# Reading a nanobody interface on a bacterial DUF480 protein

The surface this nanobody covers on a bacterial DUF480 domain-containing protein takes in the end of a helix, a short strand, the adjoining loops and a stretch near the N-terminus. All structures and binding effects here are inferred by computation, and none is observed experimentally.

Target: MPELSQLTHDEVRMLGCLIEKQVTTPDYYPLTLNALSTAASQKSNRDPVMHFTDEDVVVALDGLRHKGLAEQVTTAGSRVPKYAHTMPRVLDLDDAELAVLCVAMLRGPQTAGELKGRTARLHPFASPTEAEATVHRLAENEPPLMMTLLVQPGRKEPRHAHLLAGAPEIDTVAPAAVAESATTAVRARQEAIEALSDRVETLESQLAALQAEFKEFRSLLE

Starting nanobody: QVQLQESGGGLVQAGGSLRLSCAASGRTSGIKIMGWFRQAPGKEREFVAAIIWSWGWTNYADSVKGRFTISRDNAKNTVYLQMNSLKPEDTAVYYCAANESAADLYDFAYWGQGTQVTVSS

Modelled complex:
Amino acid sequence: MPELSQLTHDEVRMLGCLIEKQVTTPDYYPLTLNALSTAASQKSNRDPVMHFTDEDVVVALDGLRHKGLAEQVTTAGSRVPKYAHTMPRVLDLDDAELAVLCVAMLRGPQTAGELKGRTARLHPFASPTEAEATVHRLAENEPPLMMTLLVQPGRKEPRHAHLLAGAPEIDTVAPAAVAESATTAVRARQEAIEALSDRVETLESQLAALQAEFKEFRSLLE
Amino acid sequence: QVQLQESGGGLVQAGGSLRLSCAASGRTSGIKIMGWFRQAPGKEREFVAAIIWSWGWTNYADSVKGRFTISRDNAKNTVYLQMNSLKPEDTAVYYCAANESAADLYDFAYWGQGTQVTVSS
Repeated sequence: MPELSQLTHDEVRMLGCLIEKQVTTPDYYPLTLNALSTAASQKSNRDPVMHFTDEDVVVALDGLRHKGLAEQVTTAGSRVPKYAHTMPRVLDLDDAELAVLCVAMLRGPQTAGELKGRTARLHPFASPTEAEATVHRLAENEPPLMMTLLVQPGRKEPRHAHLLAGAPEIDTVAPAAVAESATTAVRARQEAIEALSDRVETLESQLAALQAEFKEFRSLLE
Repeated sequence: QVQLQESGGGLVQAGGSLRLSCAASGRTSGIKIMGWFRQAPGKEREFVAAIIWSWGWTNYADSVKGRFTISRDNAKNTVYLQMNSLKPEDTAVYYCAANESAADLYDFAYWGQGTQVTVSS
């Protein structure tokens, strides 16, 4: 059984993209080299947002193939090589574990709430608590694949990080170090989405309560 | 289950150094993380440093970064804490701790009895 060795940061990004696309867009998987470069360079669902050239991708894929985590898929009728991950040959992870690890690989350290929200297209969790329980299973793996970071000053919740590429990076993001107008717009949109979600949940609860009252009222006429 | 024994504590002048050791015995094969905590009189126990056993990755409290170094000896099932540039504020009982999960830095399952470190001014 091959032993899991340390990955480079680029290898983590490419592996995470292969896992993500296998689950979310299976009709377009396995990926060509260009498709993987595009996926790794996406502006959405990636943190940090980075640009990867085809050369960067080849280097990372060669590393992953050497480590038994990726393979080239070529058929006699195809002239364009495609690539797939081979994670199950190294790690015996269930769908929930793979989803959590994938998000941590592509977006860095996450709170339990962020994991719950950001894994929805990969594996829907019922609650942040269930996402956190999945982190705990990954942290009990041999070798451990996730860990919980110290709660940083000014934060109320711990973040959870993957262990595949060395010591997890601490959360050093100062809000003032980012372009404030762009950051403000993204934050405002997310707050609006959350507010709409809360209103929908409230309305659904009120509807259920009204339906229960109506059913009770009907039973009294019988 | 797992027994942890600290050693290396003592009295040292400010600016000095000490090296703490913690030997693990018993059923150690399930340990994923080992670390050090400290508790000053009248204060809550606080995290100092940890090491992920199989990877060797380390993590430190801000108050000790750059002064303290955690390390391990796999053959001896022993973790070390090299404490340099000691300050009177570092005076505390230092506890070795171990856990079977890397996800729970604040609730370790196994604890040593502690070793006193006193830093005089």

Numbering is sequential along each chain, not by an antibody scheme. Every replacement is made in the binder, on the best design so far.

## Phenylalanine in place of Trp57

Predicted affinity is higher with phenylalanine in place of Trp57, and this candidate becomes the best design so far. Both CDR2 rings rest against target Gln6, Leu163, Gly166 and Ala167. Phenylalanine gives up a hydrogen bond to the Leu163 backbone, so the contacts do not explain the gain.

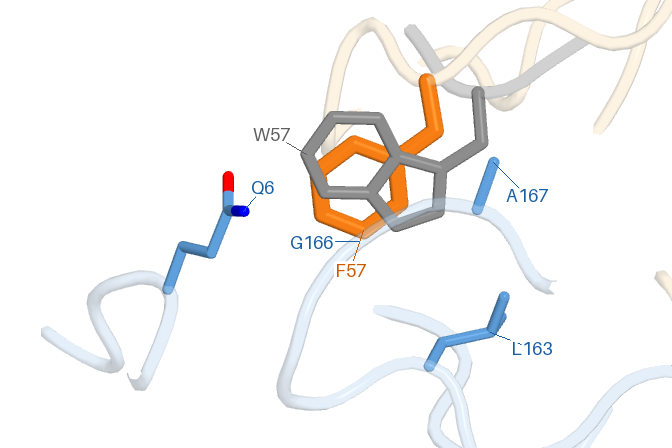
Phenylalanine in place of Trp57 beside Gln6, Leu163, Gly166 and Ala167, with the old side chain gray, the new one orange and target residues blue. The close-ups each come from a single predicted structure, whose polar contacts are dashed; the text goes by what most predictions agree on, which may be fewer bonds.

## Leucine in place of Lys32

Compared with the best design so far, leucine in place of Lys32 brings a large predicted loss of affinity. The CDR1 lysine lies against target Glu140, Glu142 and Pro144 and forms a salt bridge with Glu142. The candidate has no reliable pose, but leucine plausibly suits this acidic patch poorly because it cannot pair with a charge.

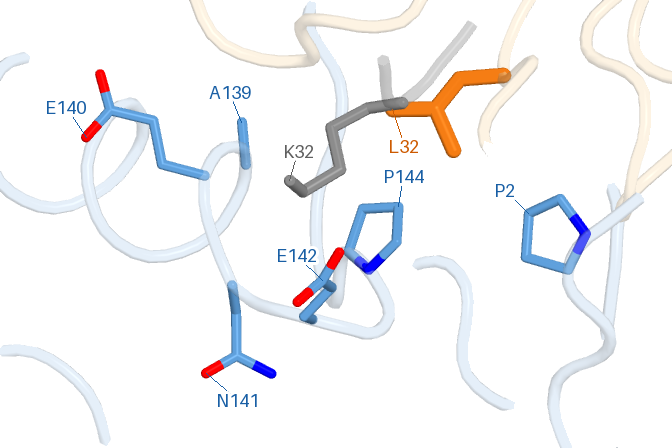
Leucine in place of Lys32, near target Glu140, Glu142 and Pro144.

## Arginine in place of Trp55

If arginine is put in place of Trp55, binding is likely to be much poorer. This CDR2 tryptophan contacts target Leu4, Ser5, Gln6, Pro143, Pro144 and Leu163, and hydrogen-bonds to the Pro144 backbone. The arginine candidate cannot be placed with confidence. A flexible, charged side chain probably substitutes badly for a broad ring among leucines and prolines.

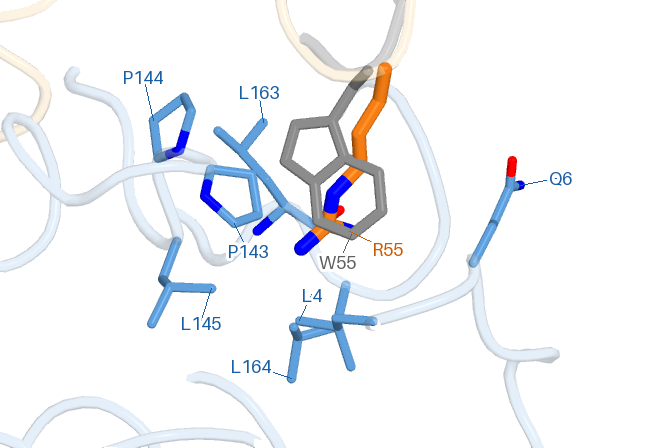
Arginine in place of Trp55, laid onto the earlier pose near target Leu4, Pro143, Pro144 and Leu163.

## Methionine in place of Ala103

Computationally, methionine in place of Ala103 compares unfavorably with the best design so far. The CDR3 alanine touches target His136, and its backbone hydrogen-bonds to Thr148. Methionine keeps both contacts and reaches target Glu132, Val135 and His160. The extra reach does not pay, perhaps because it brings a greasy chain into largely polar surroundings.

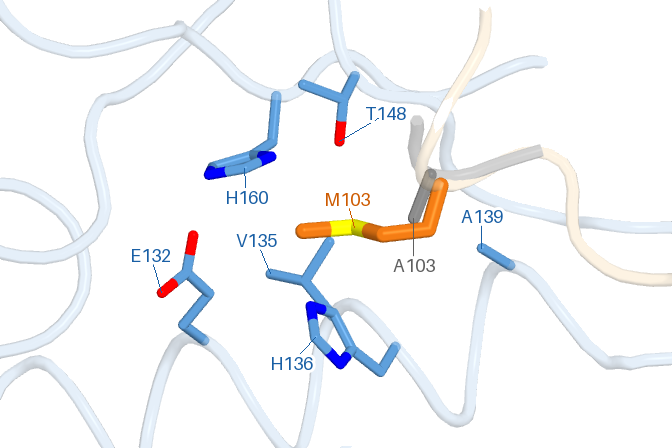
Methionine in place of Ala103, near target Glu132, Val135, His136 and His160.

## Asparagine in place of Tyr106

With asparagine in place of Tyr106, the modelled interaction is greatly reinforced, and this candidate becomes the best design so far. In the preceding model, tyrosine only leans on target Leu150. Asparagine keeps that contact and hydrogen-bonds to the backbone of target Leu149 and Val151, suggesting that a short amide fits this exposed main chain well.

The interface also adjusts elsewhere. Binder Lys32 gains a hydrogen bond to the target Glu140 backbone, and binder Asp62 gains a backbone hydrogen bond with target Thr172. Binder Ile52 trades target Pro144 for Leu163, while binder Ala102 loses its backbone bond to target Ala139.

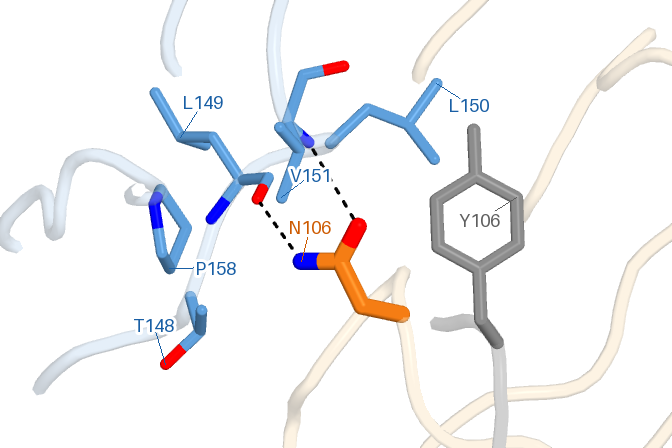
Asparagine in place of Tyr106, beside target Leu149, Leu150 and Val151.

## Methionine in place of Asn59

According to the prediction, methionine in place of Asn59 makes little difference, so asparagine stays. Both CDR2 side chains touch target Ile170. Methionine exchanges a hydrogen bond to the target Pro168 backbone for packing against Met147, apparently an even trade.

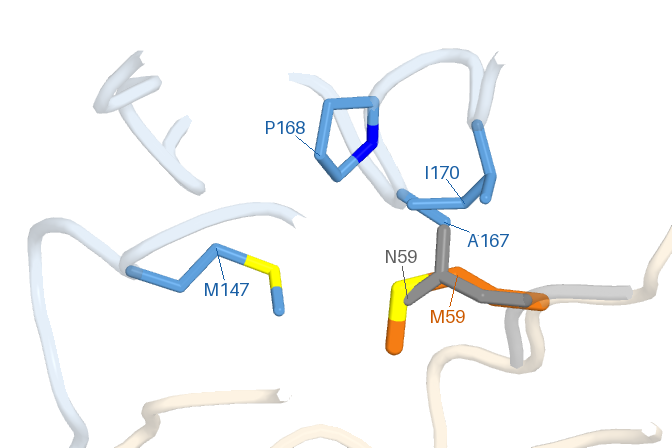
Methionine in place of Asn59, near target Met147, Pro168 and Ile170.

## Tryptophan in place of Phe57

Predicted affinity is similar with tryptophan back in place of Phe57, and phenylalanine is retained. Both rings cover target Gln6, Leu163, Gly166 and Ala167, and tryptophan's earlier hydrogen bond does not return. Phenylalanine's earlier advantage is not evident now that the binder carries Asn106.

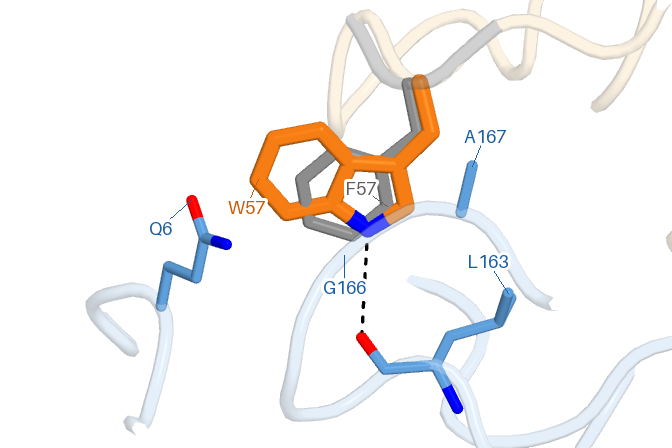
Tryptophan in place of Phe57, beside target Gln6, Leu163, Gly166 and Ala167.

## Threonine in place of Ala102

Against the best design so far, threonine in place of Ala102 shows a steep drop in computed affinity. Alanine simply rests on target Ala139. Threonine hydrogen-bonds to the backbone of target Ala139, Met146 and Thr148 and touches Pro144 and Met147. However, neighboring binder Ala103 loses its Ala139 backbone bond and its Pro144 contact, so the branched side chain may displace CDR3 from a better seat.

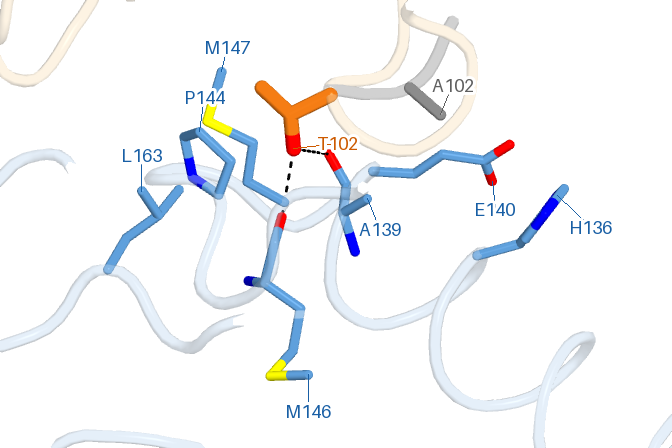
Threonine in place of Ala102, near target Ala139, Pro144, Met146 and Met147.

## Histidine in place of Asp104

Binding is expected to be far poorer with histidine in place of Asp104. The CDR3 aspartate sits against target Thr148, whereas histidine only grazes Thr148 and His136. Binder Lys32, Asp62 and Ala103 each lose a hydrogen bond to the target, although binder Ala102 regains one. Aspartate may help hold the loop's shape.

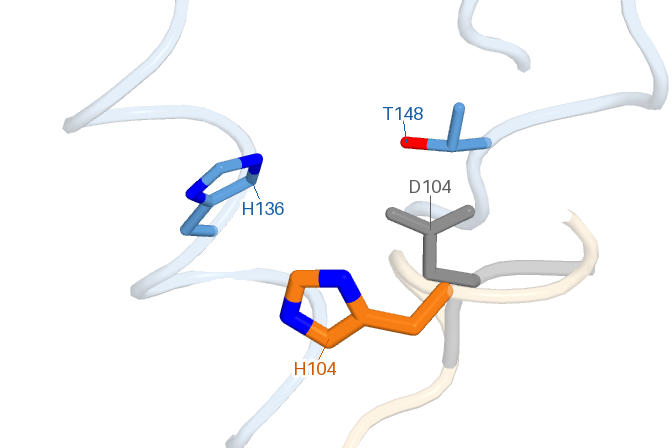
Histidine in place of Asp104, near target His136 and Thr148.

## Arginine in place of Ser101

In the computation, arginine in place of Ser101 binds comparably to the best design so far and is not kept. The CDR3 serine hardly reaches the target, while arginine forms a salt bridge with target Glu140. The cost of ordering and partly desolvating a long side chain may cancel that benefit.

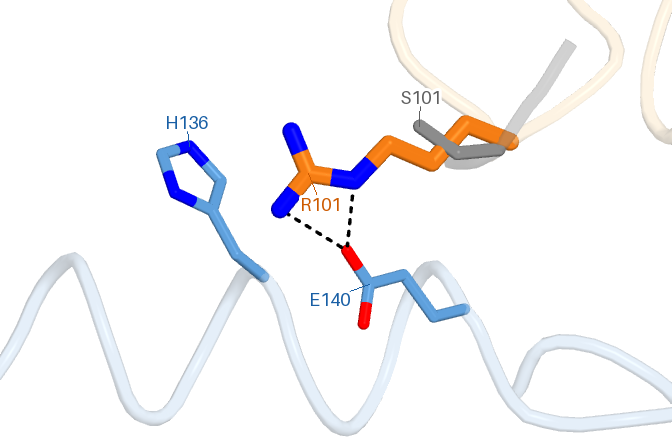
Arginine in place of Ser101, near target His136 and Glu140.

## Phenylalanine in place of Leu105

Phenylalanine in place of Leu105 severely undermines the predicted interaction. The CDR3 leucine nestles against target Met147, Leu149 and Leu150 and pairs its backbone with Thr148. Phenylalanine keeps only Leu150 and adds Ile170, while binder Lys32, Asp62 and Ala103 lose hydrogen bonds. The ring seems too bulky to let the loop lie along the strand as before.

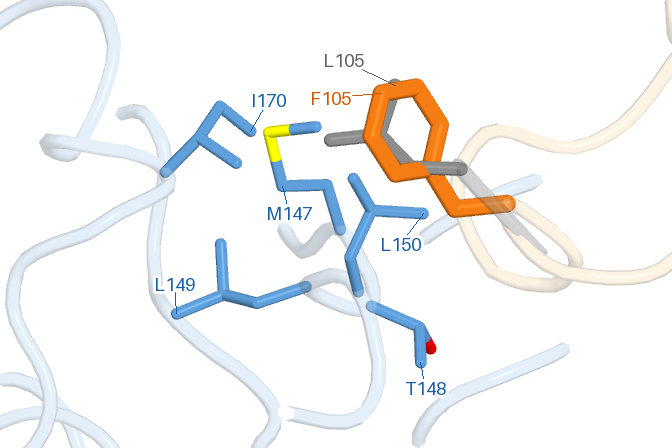
Phenylalanine in place of Leu105, near target Met147, Thr148, Leu150 and Ile170.

## Aspartate in place of Leu105

The candidate with aspartate in place of Leu105 is predicted to bind much worse than the best design so far. It yields no trustworthy pose, but a carboxylate would be costly to bury against target Met147, Leu149 and Leu150. Together with phenylalanine, this suggests that both shape and nonpolar character matter here.

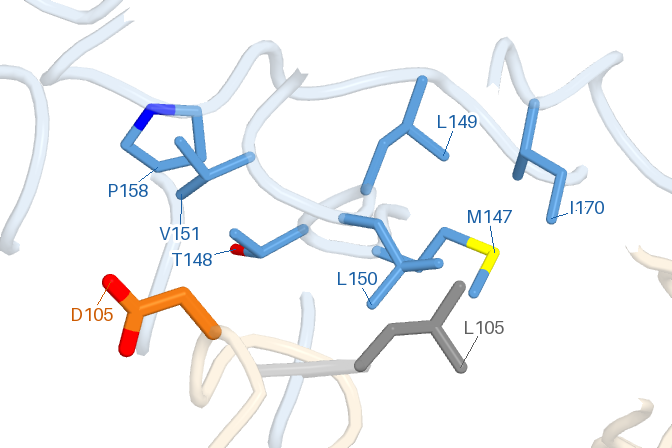
Aspartate in place of Leu105, laid onto the earlier pose near target Met147, Leu149 and Leu150.

## Leucine in place of Ile52

Computed affinity is about the same with leucine in place of Ile52, so isoleucine remains. Both isomers contact target Met147 and Leu163 from CDR2, and this nonpolar patch seems indifferent to their branching.

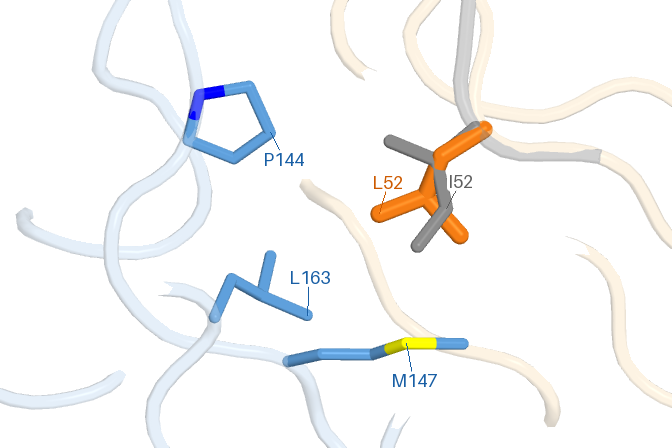
Leucine in place of Ile52, beside target Met147 and Leu163.

## Methionine in place of Thr58

Relative to the best design so far, methionine in place of Thr58 shows no clear change in predicted affinity and is set aside. Either side chain only brushes target Ala167, leaving little to gain or lose.

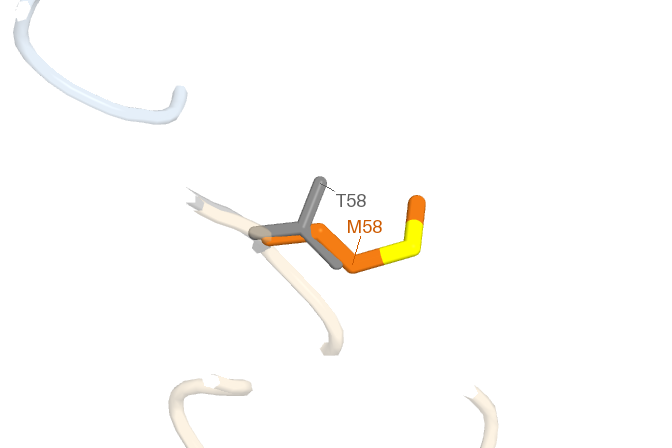
Methionine in place of Thr58, with no target residue close enough to draw.

## Threonine in place of Ser54

With threonine in place of Ser54, binding is likely to be comparable, and serine stays. Both CDR2 residues touch target Pro143. Threonine adds a hydrogen bond to target Glu142, which may be worth little where water can serve as well.

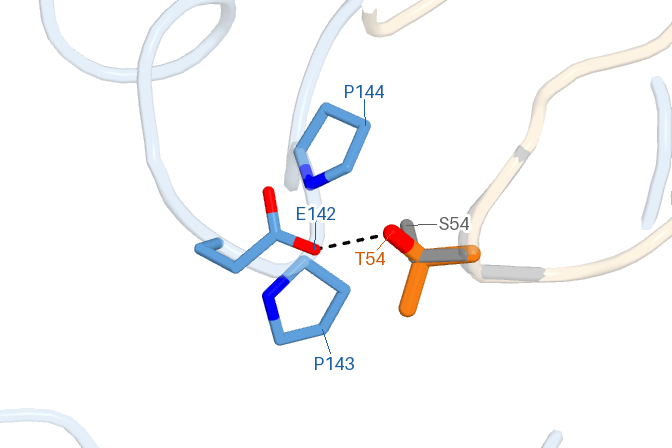
Threonine in place of Ser54, near target Glu142 and Pro143.

## Leucine in place of Phe57

Computationally, leucine in place of Phe57 binds on a par with the best design so far, which stands. Leucine keeps target Gly166 and Ala167 but loses Gln6 and Leu163, suggesting that the ring's wider coverage is dispensable.

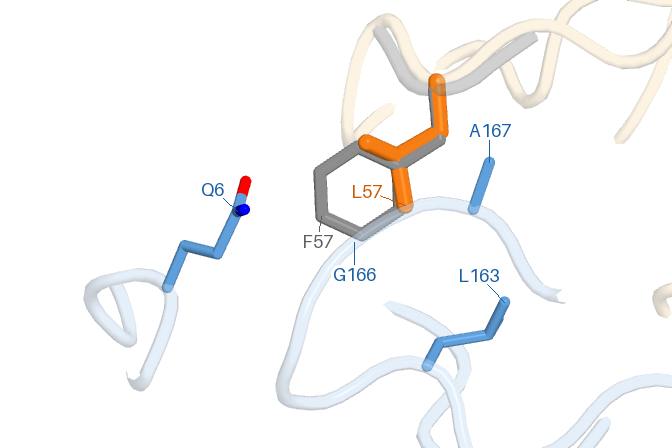
Leucine in place of Phe57, near target Gln6, Leu163, Gly166 and Ala167.

## The resulting design

The best design overall carries phenylalanine in place of Trp57 and asparagine in place of Tyr106. It is predicted to bind far better than the starting nanobody, with a confidently modelled interface.

Final sequence: QVQLQESGGGLVQAGGSLRLSCAASGRTSGIKIMGWFRQAPGKEREFVAAIIWSWGFTNYADSVKGRFTISRDNAKNTVYLQMNSLKPEDTAVYYCAANESAADLNDFAYWGQGTQVTVSS

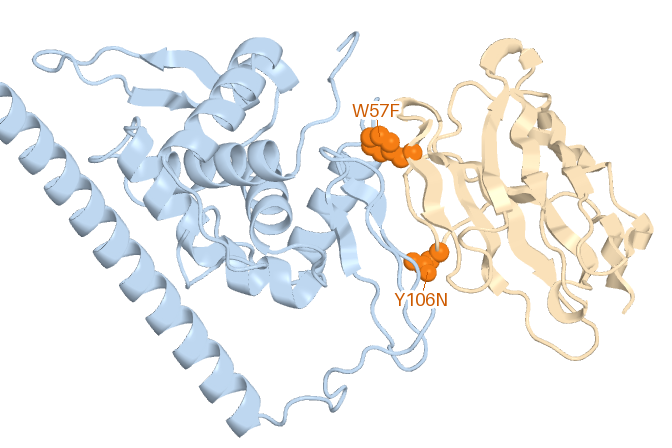
The final complex, with the target pale blue, the binder pale orange and side chains that differ from the start as orange spheres.

## What this target wants

The predictions favor a compact CDR3 that makes backbone hydrogen bonds along target Thr148 to Val151. That means small alanines at binder positions 102 and 103, aspartate at 104, leucine at 105 against the nonpolar strand, and asparagine at 106 to engage the main chain. They also favor binder Lys32 beside the target's two glutamates and binder Trp55 among its leucines and prolines.

Binder position 57 accepts any of the three hydrophobic residues tried once Asn106 is present, and positions 52, 54, 58, 59 and 101 tolerate the replacements examined. The predictions argue against added bulk at 102 to 105, charge at 55 or 105, and loss of the positive charge at 32. Extra contacts alone are a poor guide, especially when they disturb the way CDR3 sits on the strand.